User: The target is an archaeal lactoylglutathione lyase: MNALRIDHVHLRIPEDEIEHAVEFYQGHLGFPLEGFDEYEAGETPIFHFRLTPDTIIHVRPTDEFVHPERENFDHLAIILNEDIKDVKQELEDAGVIIEREGTPYGATGEAPAIYVRDPFGYLLELKEPVVETA

The starting nanobody, numbered sequentially, is: QVQLQESGGGLVQAGGSLRLSCAVSGSTFDGRADDWYRQAPGKQRELVASLTSKDRTNYADSVKGRFTITRDNAKNTVYLQMNSLKPEDTAVYYCHAIFWSIGGKIKIRLYWGQGTQVTVSS

Predicted starting complex, target first:
């Protein structure tokens, strides 16, 4: 098998808290909301936030949402093309709690990152791009 | 009610500049984000630029460094400054706004402008 990339992650949220998703993902993180007109019209059960031309976060509102308490799926890591100190300041100003910080190892190596929870309990690692040293 | 009105489109020579405006009127909300989309004939509508209430911006790769999205809160107007225009930028440009309120009766509203034509001649 020759994988190319992750196409999307699919999250479930409470159907009566969609505005919290919009505030966090578009308001705080800057990921544009797409597909919401189709969702509101009943044409699809989902909408999404766009990360890149090739990657999105699918969101499925449900009346059967259960907050993640104990799980084997630990977190989603997203590379941001920004200085993580600036991202941290903006999120703290918005009232988002920074659960931890570090220089985690990932697909491109080690770089500064912060860990935040979205409004629904999903853990996100927001990480700088790794700068290669020759 | 919230209404979007685009202006500033037109015909321009390649290498030229245009500034699109999107006047926004209506109710206040807890949060907003503003986007510009474009659609060339026979193509899908594509995101060009986005701007949040916290002034975070995102741009399509094809326009980075040439286009700038801004907002004048006093005039409630969103702008797209388009520099170094190319024939490939020819399209109908749409402003798009997303509003949300936490704990309000009206939770989420989306609005589209009618579009403004931008034509870049070689």
């Amino acid at each position: 098998m020759n994988a190319l990339r992750i196409d999307h992650v699919h999250l479930r949220i409470p159907e009566d808290e969609i505005e919290h998703a919009v505030e966090f993902y578009q308001g705080h993180l800057g990921f544009p909301l797409e597909g919401f007109d189709e969702y509101e019209a009943g044409e699809t059960p989902i909408f999404h936030f766009r990360l890149t031309p090739d990657t999105i976060i699918h969101v499925r509102p449900t009346d059967e949402f259960v907050h993640p308490e104990r799980e084997n799926f630990d977190h989603l890591a997203i590379i941001l093309n920004e200085d993580i100190k600036d991202v941290k300041q903006e999120l703290e100003d918005a009232g988002v709690i920074i659960e931890r910080e570090g220089t985690p190892y990932g697909a491109t190596g080690e770089a500064p990152a912060i860990y935040v929870r979205d409004p629904f309990g999903y853990l996100l690692e927001l990480k700088e791009p790794v700068v290669e040293t020759a | 009610q919230v209404q979007l009105q685009e202006s500033g489109g037109g015909l321009v020579q390649a290498g030229g500049s245009l500034r699109l405006s999107c006047a926004v009127s209506g109710s206040t909300f807890d949060g907003r984000a503003d986007d510009w989309y474009r659609q060339a004939p026979g193509k899908q509508r594509e995101l060009v630029a986005s701007l949040t209430s916290k002034d975070r911006t995102n741009y399509a790769d094809s326009v980075k460094g040439r286009f700038t999205i801004t907002r004048d809160n006093a005039k409630n107007t969103v702008y797209l400054q388009m520099n170094s225009l190319k024939p490939e930028d020819t399209a109908v440009y749409y402003c798009h706004a997303i509003f949300w309120s936490i704990g309000g009766k009206i939770k989420i509203r989306l609005y589209w402008g009618q579009g403004t034509q931008v034509t870049v001649s070689s």

Model: All structures and binding effects here are computed, not measured.

User: The first trial is binder swap I98V in CDR3, where isoleucine rests against target L33. What happens?

Model: It gives a predicted gain and becomes the reference, the design that the next swaps build on. V98 meets target Q26, binder D35 gains a hydrogen bond to Q26, and binder T52 settles against target G27. The smaller side chain may let that helix sit closer.

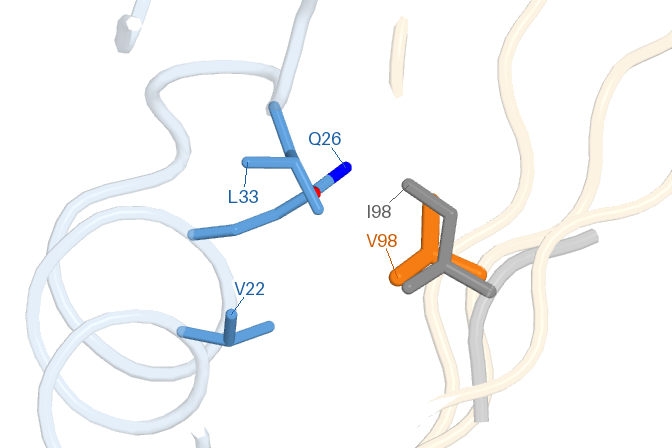
I98V is shown with the old side chain gray, the new one orange, and target V22, Q26 and L33 blue. These views use one predicted model apiece and draw its polar contacts as dashes; the text counts only contacts that most of the models share.

User: Next come A33T, R56Y, V98I and I102R. A33 and V98 touch target Q26, and I102 touches target E19, H20 and E23. R56 salt-bridges target E90 and hydrogen-bonds to target H28's backbone.

Model: A large predicted loss follows, with no reliable pose. Removing the salt bridge may contribute, but no swap is isolated.

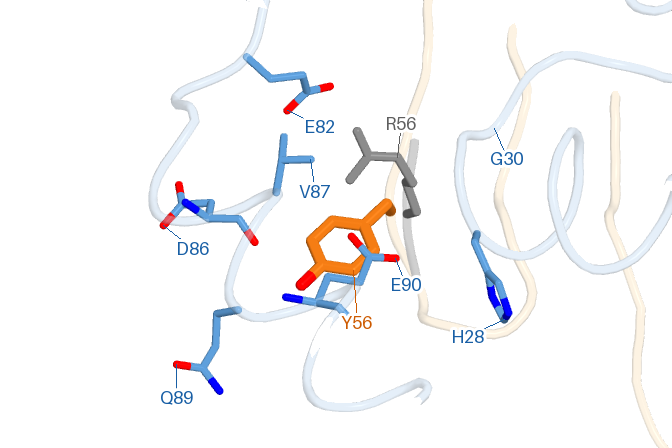
R56Y is overlaid on the reference pose near target H28, E82 and E90.

User: What about D35I, T52S and S101N? D35 bonds to target Q26, T52 contacts target G27, and S101 grazes target E19.

Model: The prediction is essentially unchanged, so the reference stays. Each new residue only brushes the same partner, suggesting that D35's hydrogen bond is dispensable.

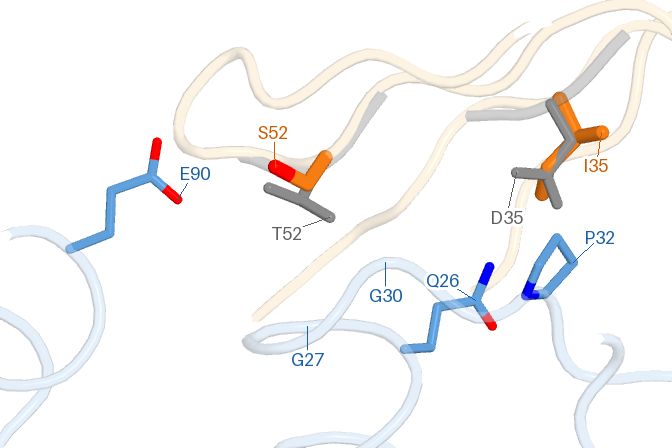
T52S and D35I appear with target Q26, G27 and P32.

User: And A33S, R56Y and I108V? A33 meets target Q26, R56 pairs with target E90, and I108 lies against target I18, E19 and F36.

Model: The predicted loss is large, leaving no dependable contacts to read. Both trials containing R56Y fare badly, which casts suspicion on it without proof.

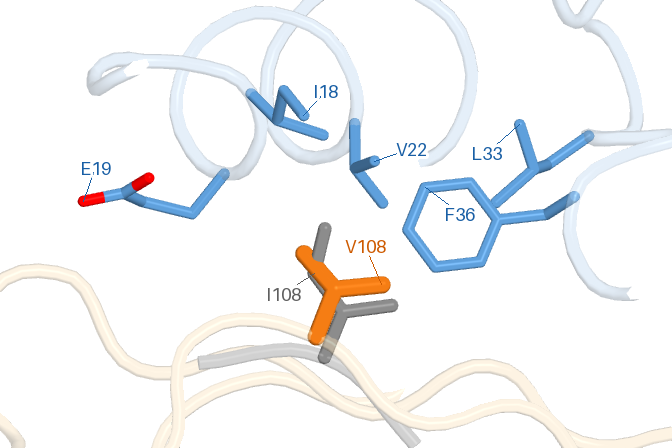
I108V is drawn beside target I18, V22 and F36.

User: Within CDR3, how do V98A, S101I and L110V fare? V98 contacts target Q26, S101 skims target E19, and L110 covers target L33 and F36.

Model: They bring a large predicted loss, and the pose is uncertain. Trimming two packing side chains together may leave gaps.

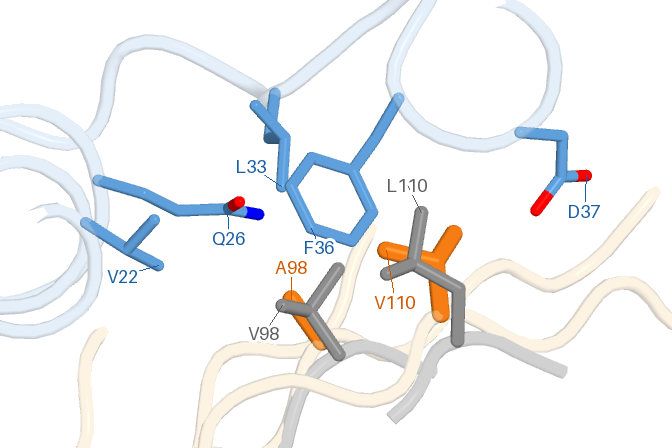
L110V and V98A appear with target Q26, L33 and F36.

User: Consider R56I, S101N, I102H and K107H. R56 and K107 form salt bridges with target E90 and E19 respectively. I102 also touches E19, as does S101, faintly.

Model: This is a large predicted loss, without a trustworthy pose. Isoleucine is uncharged and histidine mostly so, which plausibly weakens attraction to this acidic surface.

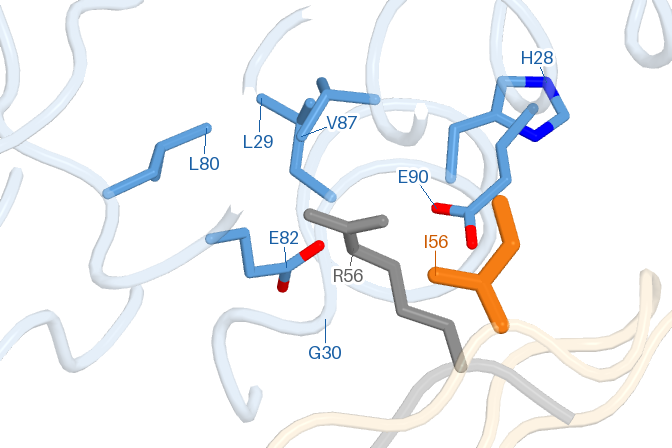
R56I is shown near target H28, E82 and E90.

User: What of A33W, W100K and I108W? A33 touches target Q26, W100 lies across target V22, E23 and G27, and I108 meets target I18, E19 and F36.

Model: The outcome is a heavy predicted loss, and the binder cannot be placed confidently. The new tryptophans may crowd the interface, while lysine lacks W100's broad packing face.

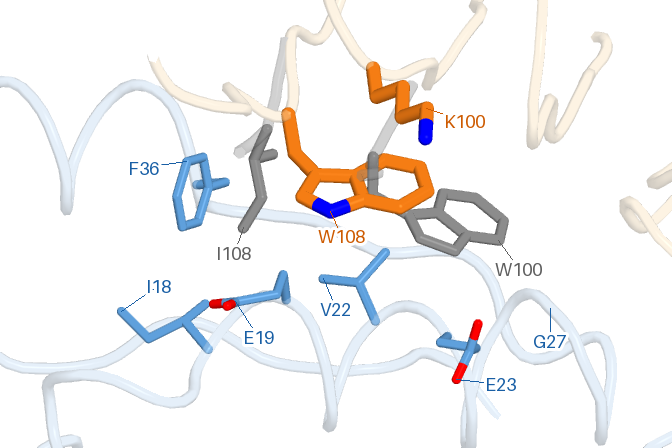
I108W and W100K are overlaid on the reference pose by target V22, E23 and F36.

User: How about I102L alone? This CDR3 isoleucine leans on target E19, H20 and E23.

Model: Predicted binding holds level, and the reference is kept. Leucine touches the same helix residues, so either branching pattern seems to fit.

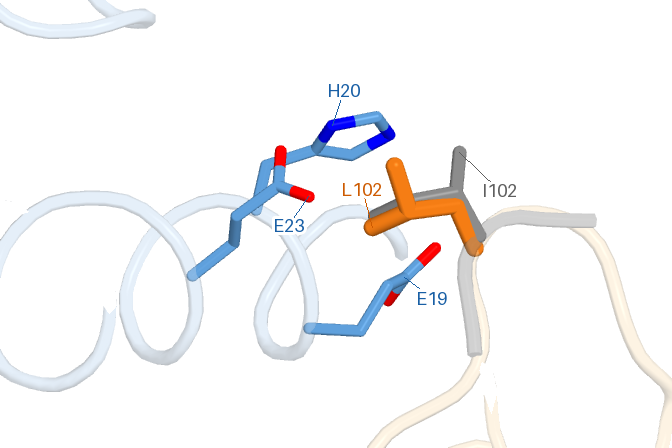
I102L appears with target E19, H20 and E23.

User: Next are S50G, K54E and I108F. In CDR2, S50 grazes target G30 and P32, and K54 grazes target E90. I108 contacts target I18, E19 and F36.

Model: A large predicted loss results, with no settled pose. Glutamate could repel target E90, phenylalanine could be too bulky, or glycine could loosen CDR2.

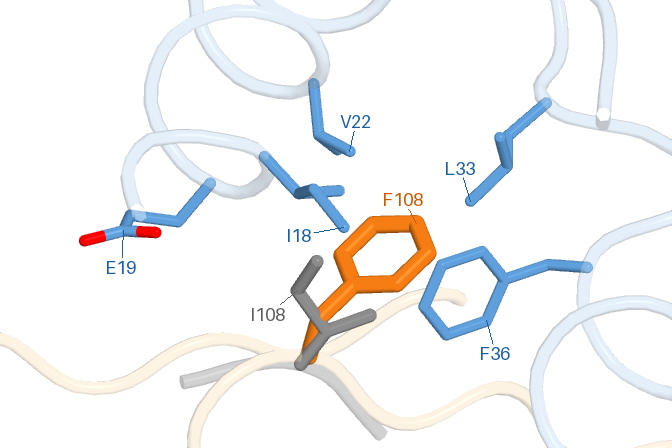
I108F is overlaid on the reference pose among target I18, V22 and F36.

User: What do G31K, R109K and L110T do? G31 in CDR1 and R109 lack steady contacts, while L110 rests on target L33 and F36.

Model: They earn a predicted gain, and all enter the reference. K31 and K109 form salt bridges with target E23 and E40 respectively. T110 keeps target F36 and hydrogen-bonds to target D37. Binder V98 adds target L33 and binder W100 bonds to E23, though binder T52 eases off target G27. Better pairing with acidic residues probably helps, but the credit is shared.

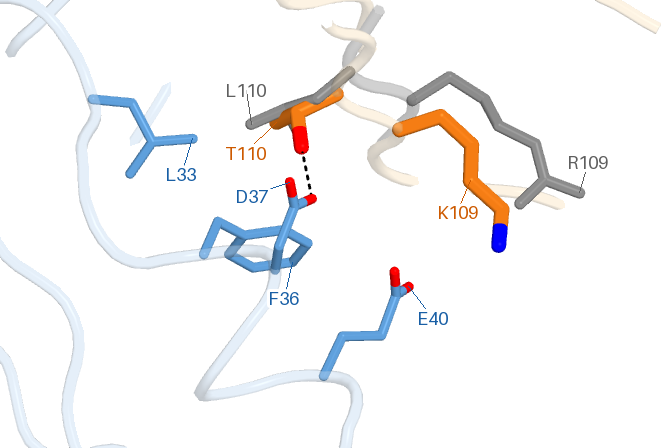
L110T and R109K are drawn with target F36, D37 and E40.

User: And A33L, K54T, I102L and I108K? A33 meets target Q26, K54 brushes target E90 and A94, I102 contacts target E19, H20 and E23, and I108 sits among target I18, E19, V22 and F36.

Model: The predicted loss is steep, and no reliable pose emerges. I102L was neutral alone, pointing toward the others, perhaps lysine's charge in a largely hydrophobic patch.

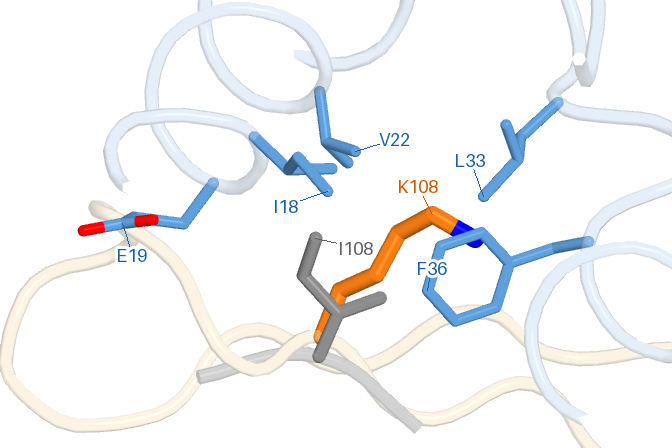
I108K is overlaid on the reference pose near target I18, V22 and F36.

User: Take S50A, S101R, I102P and I108F. S50 skims target G30 and P32, S101 skims target E19, I102 rests on that residue's helix, and I108 occupies the same hydrophobic patch.

Model: They produce a large predicted loss and an unresolved pose. Proline may distort CDR3, and phenylalanine may again be oversized.

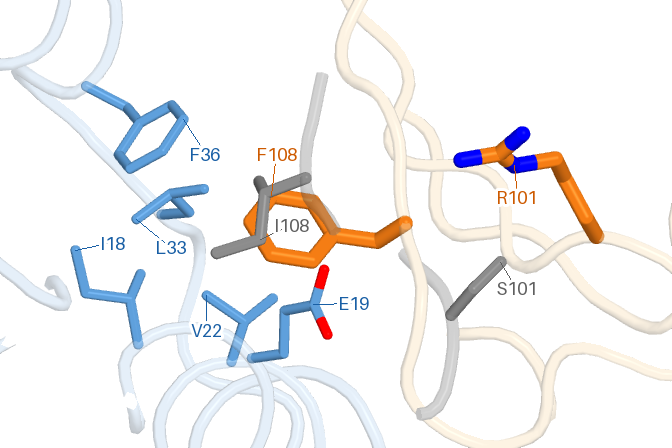
I108F and S101R appear beside target E19, V22 and F36.

User: What about D55G, S101N, I106P and I108V? D55 and I106 have no steady partners, S101 grazes target E19, and I108 touches target I18, E19, V22 and F36.

Model: A predicted gain makes this the reference. V108 and N101 keep the same partners, and G55 and P106 acquire none, so contacts do not explain it. Evidently I108V can be tolerated, despite appearing in an earlier loss.

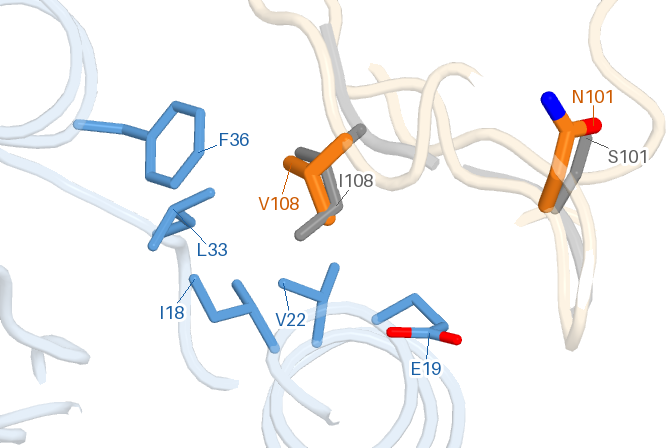
I108V and S101N are shown with target I18, E19 and F36.

User: How do T52S, R56K and I102T fare? T52 brushes target Q26, G27 and G30, R56 now bridges target E82 and E90, and I102 contacts target E19, H20 and E23.

Model: They give a predicted loss. K56 keeps both salt bridges and S52 stays peripheral, but T102 packs only against target E23. Reduced hydrophobic contact is a possible cause.

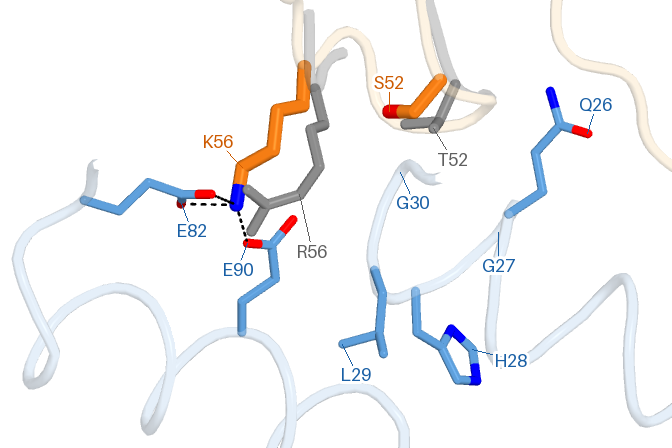
R56K and T52S appear with target G27, E82 and E90.

User: And D35Y, N58D and G103L? D35 hydrogen-bonds to target Q26, N58 grazes target G30, and G103 grazes target E19.

Model: The result is a predicted loss. Y35 keeps the bond and packs against target Q26 and P32, but D58 and L103 lack steady contacts, and binder K107 loses its hydrogen bond to target D16's backbone. Replacing glycine may shift CDR3.

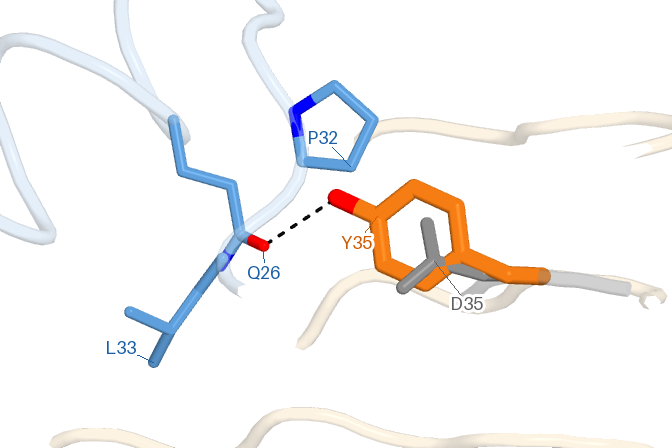
D35Y is drawn with target Q26, P32 and L33.

User: Which design is best overall?

Model: The reference carrying G31K, D55G, I98V, S101N, I106P, I108V, R109K and L110T shows a large predicted gain over the start, with moderate confidence in its interface: QVQLQESGGGLVQAGGSLRLSCAVSGSTFDKRADDWYRQAPGKQRELVASLTSKGRTNYADSVKGRFTITRDNAKNTVYLQMNSLKPEDTAVYYCHAVFWNIGGKPKVKTYWGQGTQVTVSS

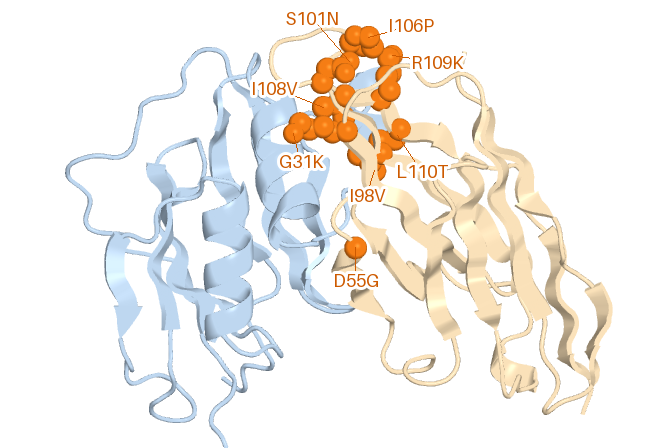
The whole complex shows the target pale blue, the binder pale orange, and side chains changed from the start as orange spheres.

User: What does this target want from a binder?

Model: The predictions favor positive charges around compact hydrophobic packing. Binder K31, R56, K107 and K109 pair with target E23, E82/E90, E19 and E40 respectively. The favored binder packing uses small A33, aromatic W100, valine at 98 and 108, and isoleucine or leucine at 102. Binder T110 and W112 hydrogen-bond to target D37, and binder Y37 to target E34.

They disfavor removing the binder's positive charges, putting bulky or charged residues at 108, replacing I102 with polar residues or proline, and trimming 98 and 110 to alanine and valine together. These cautions come from combined swaps, so each remains an inference.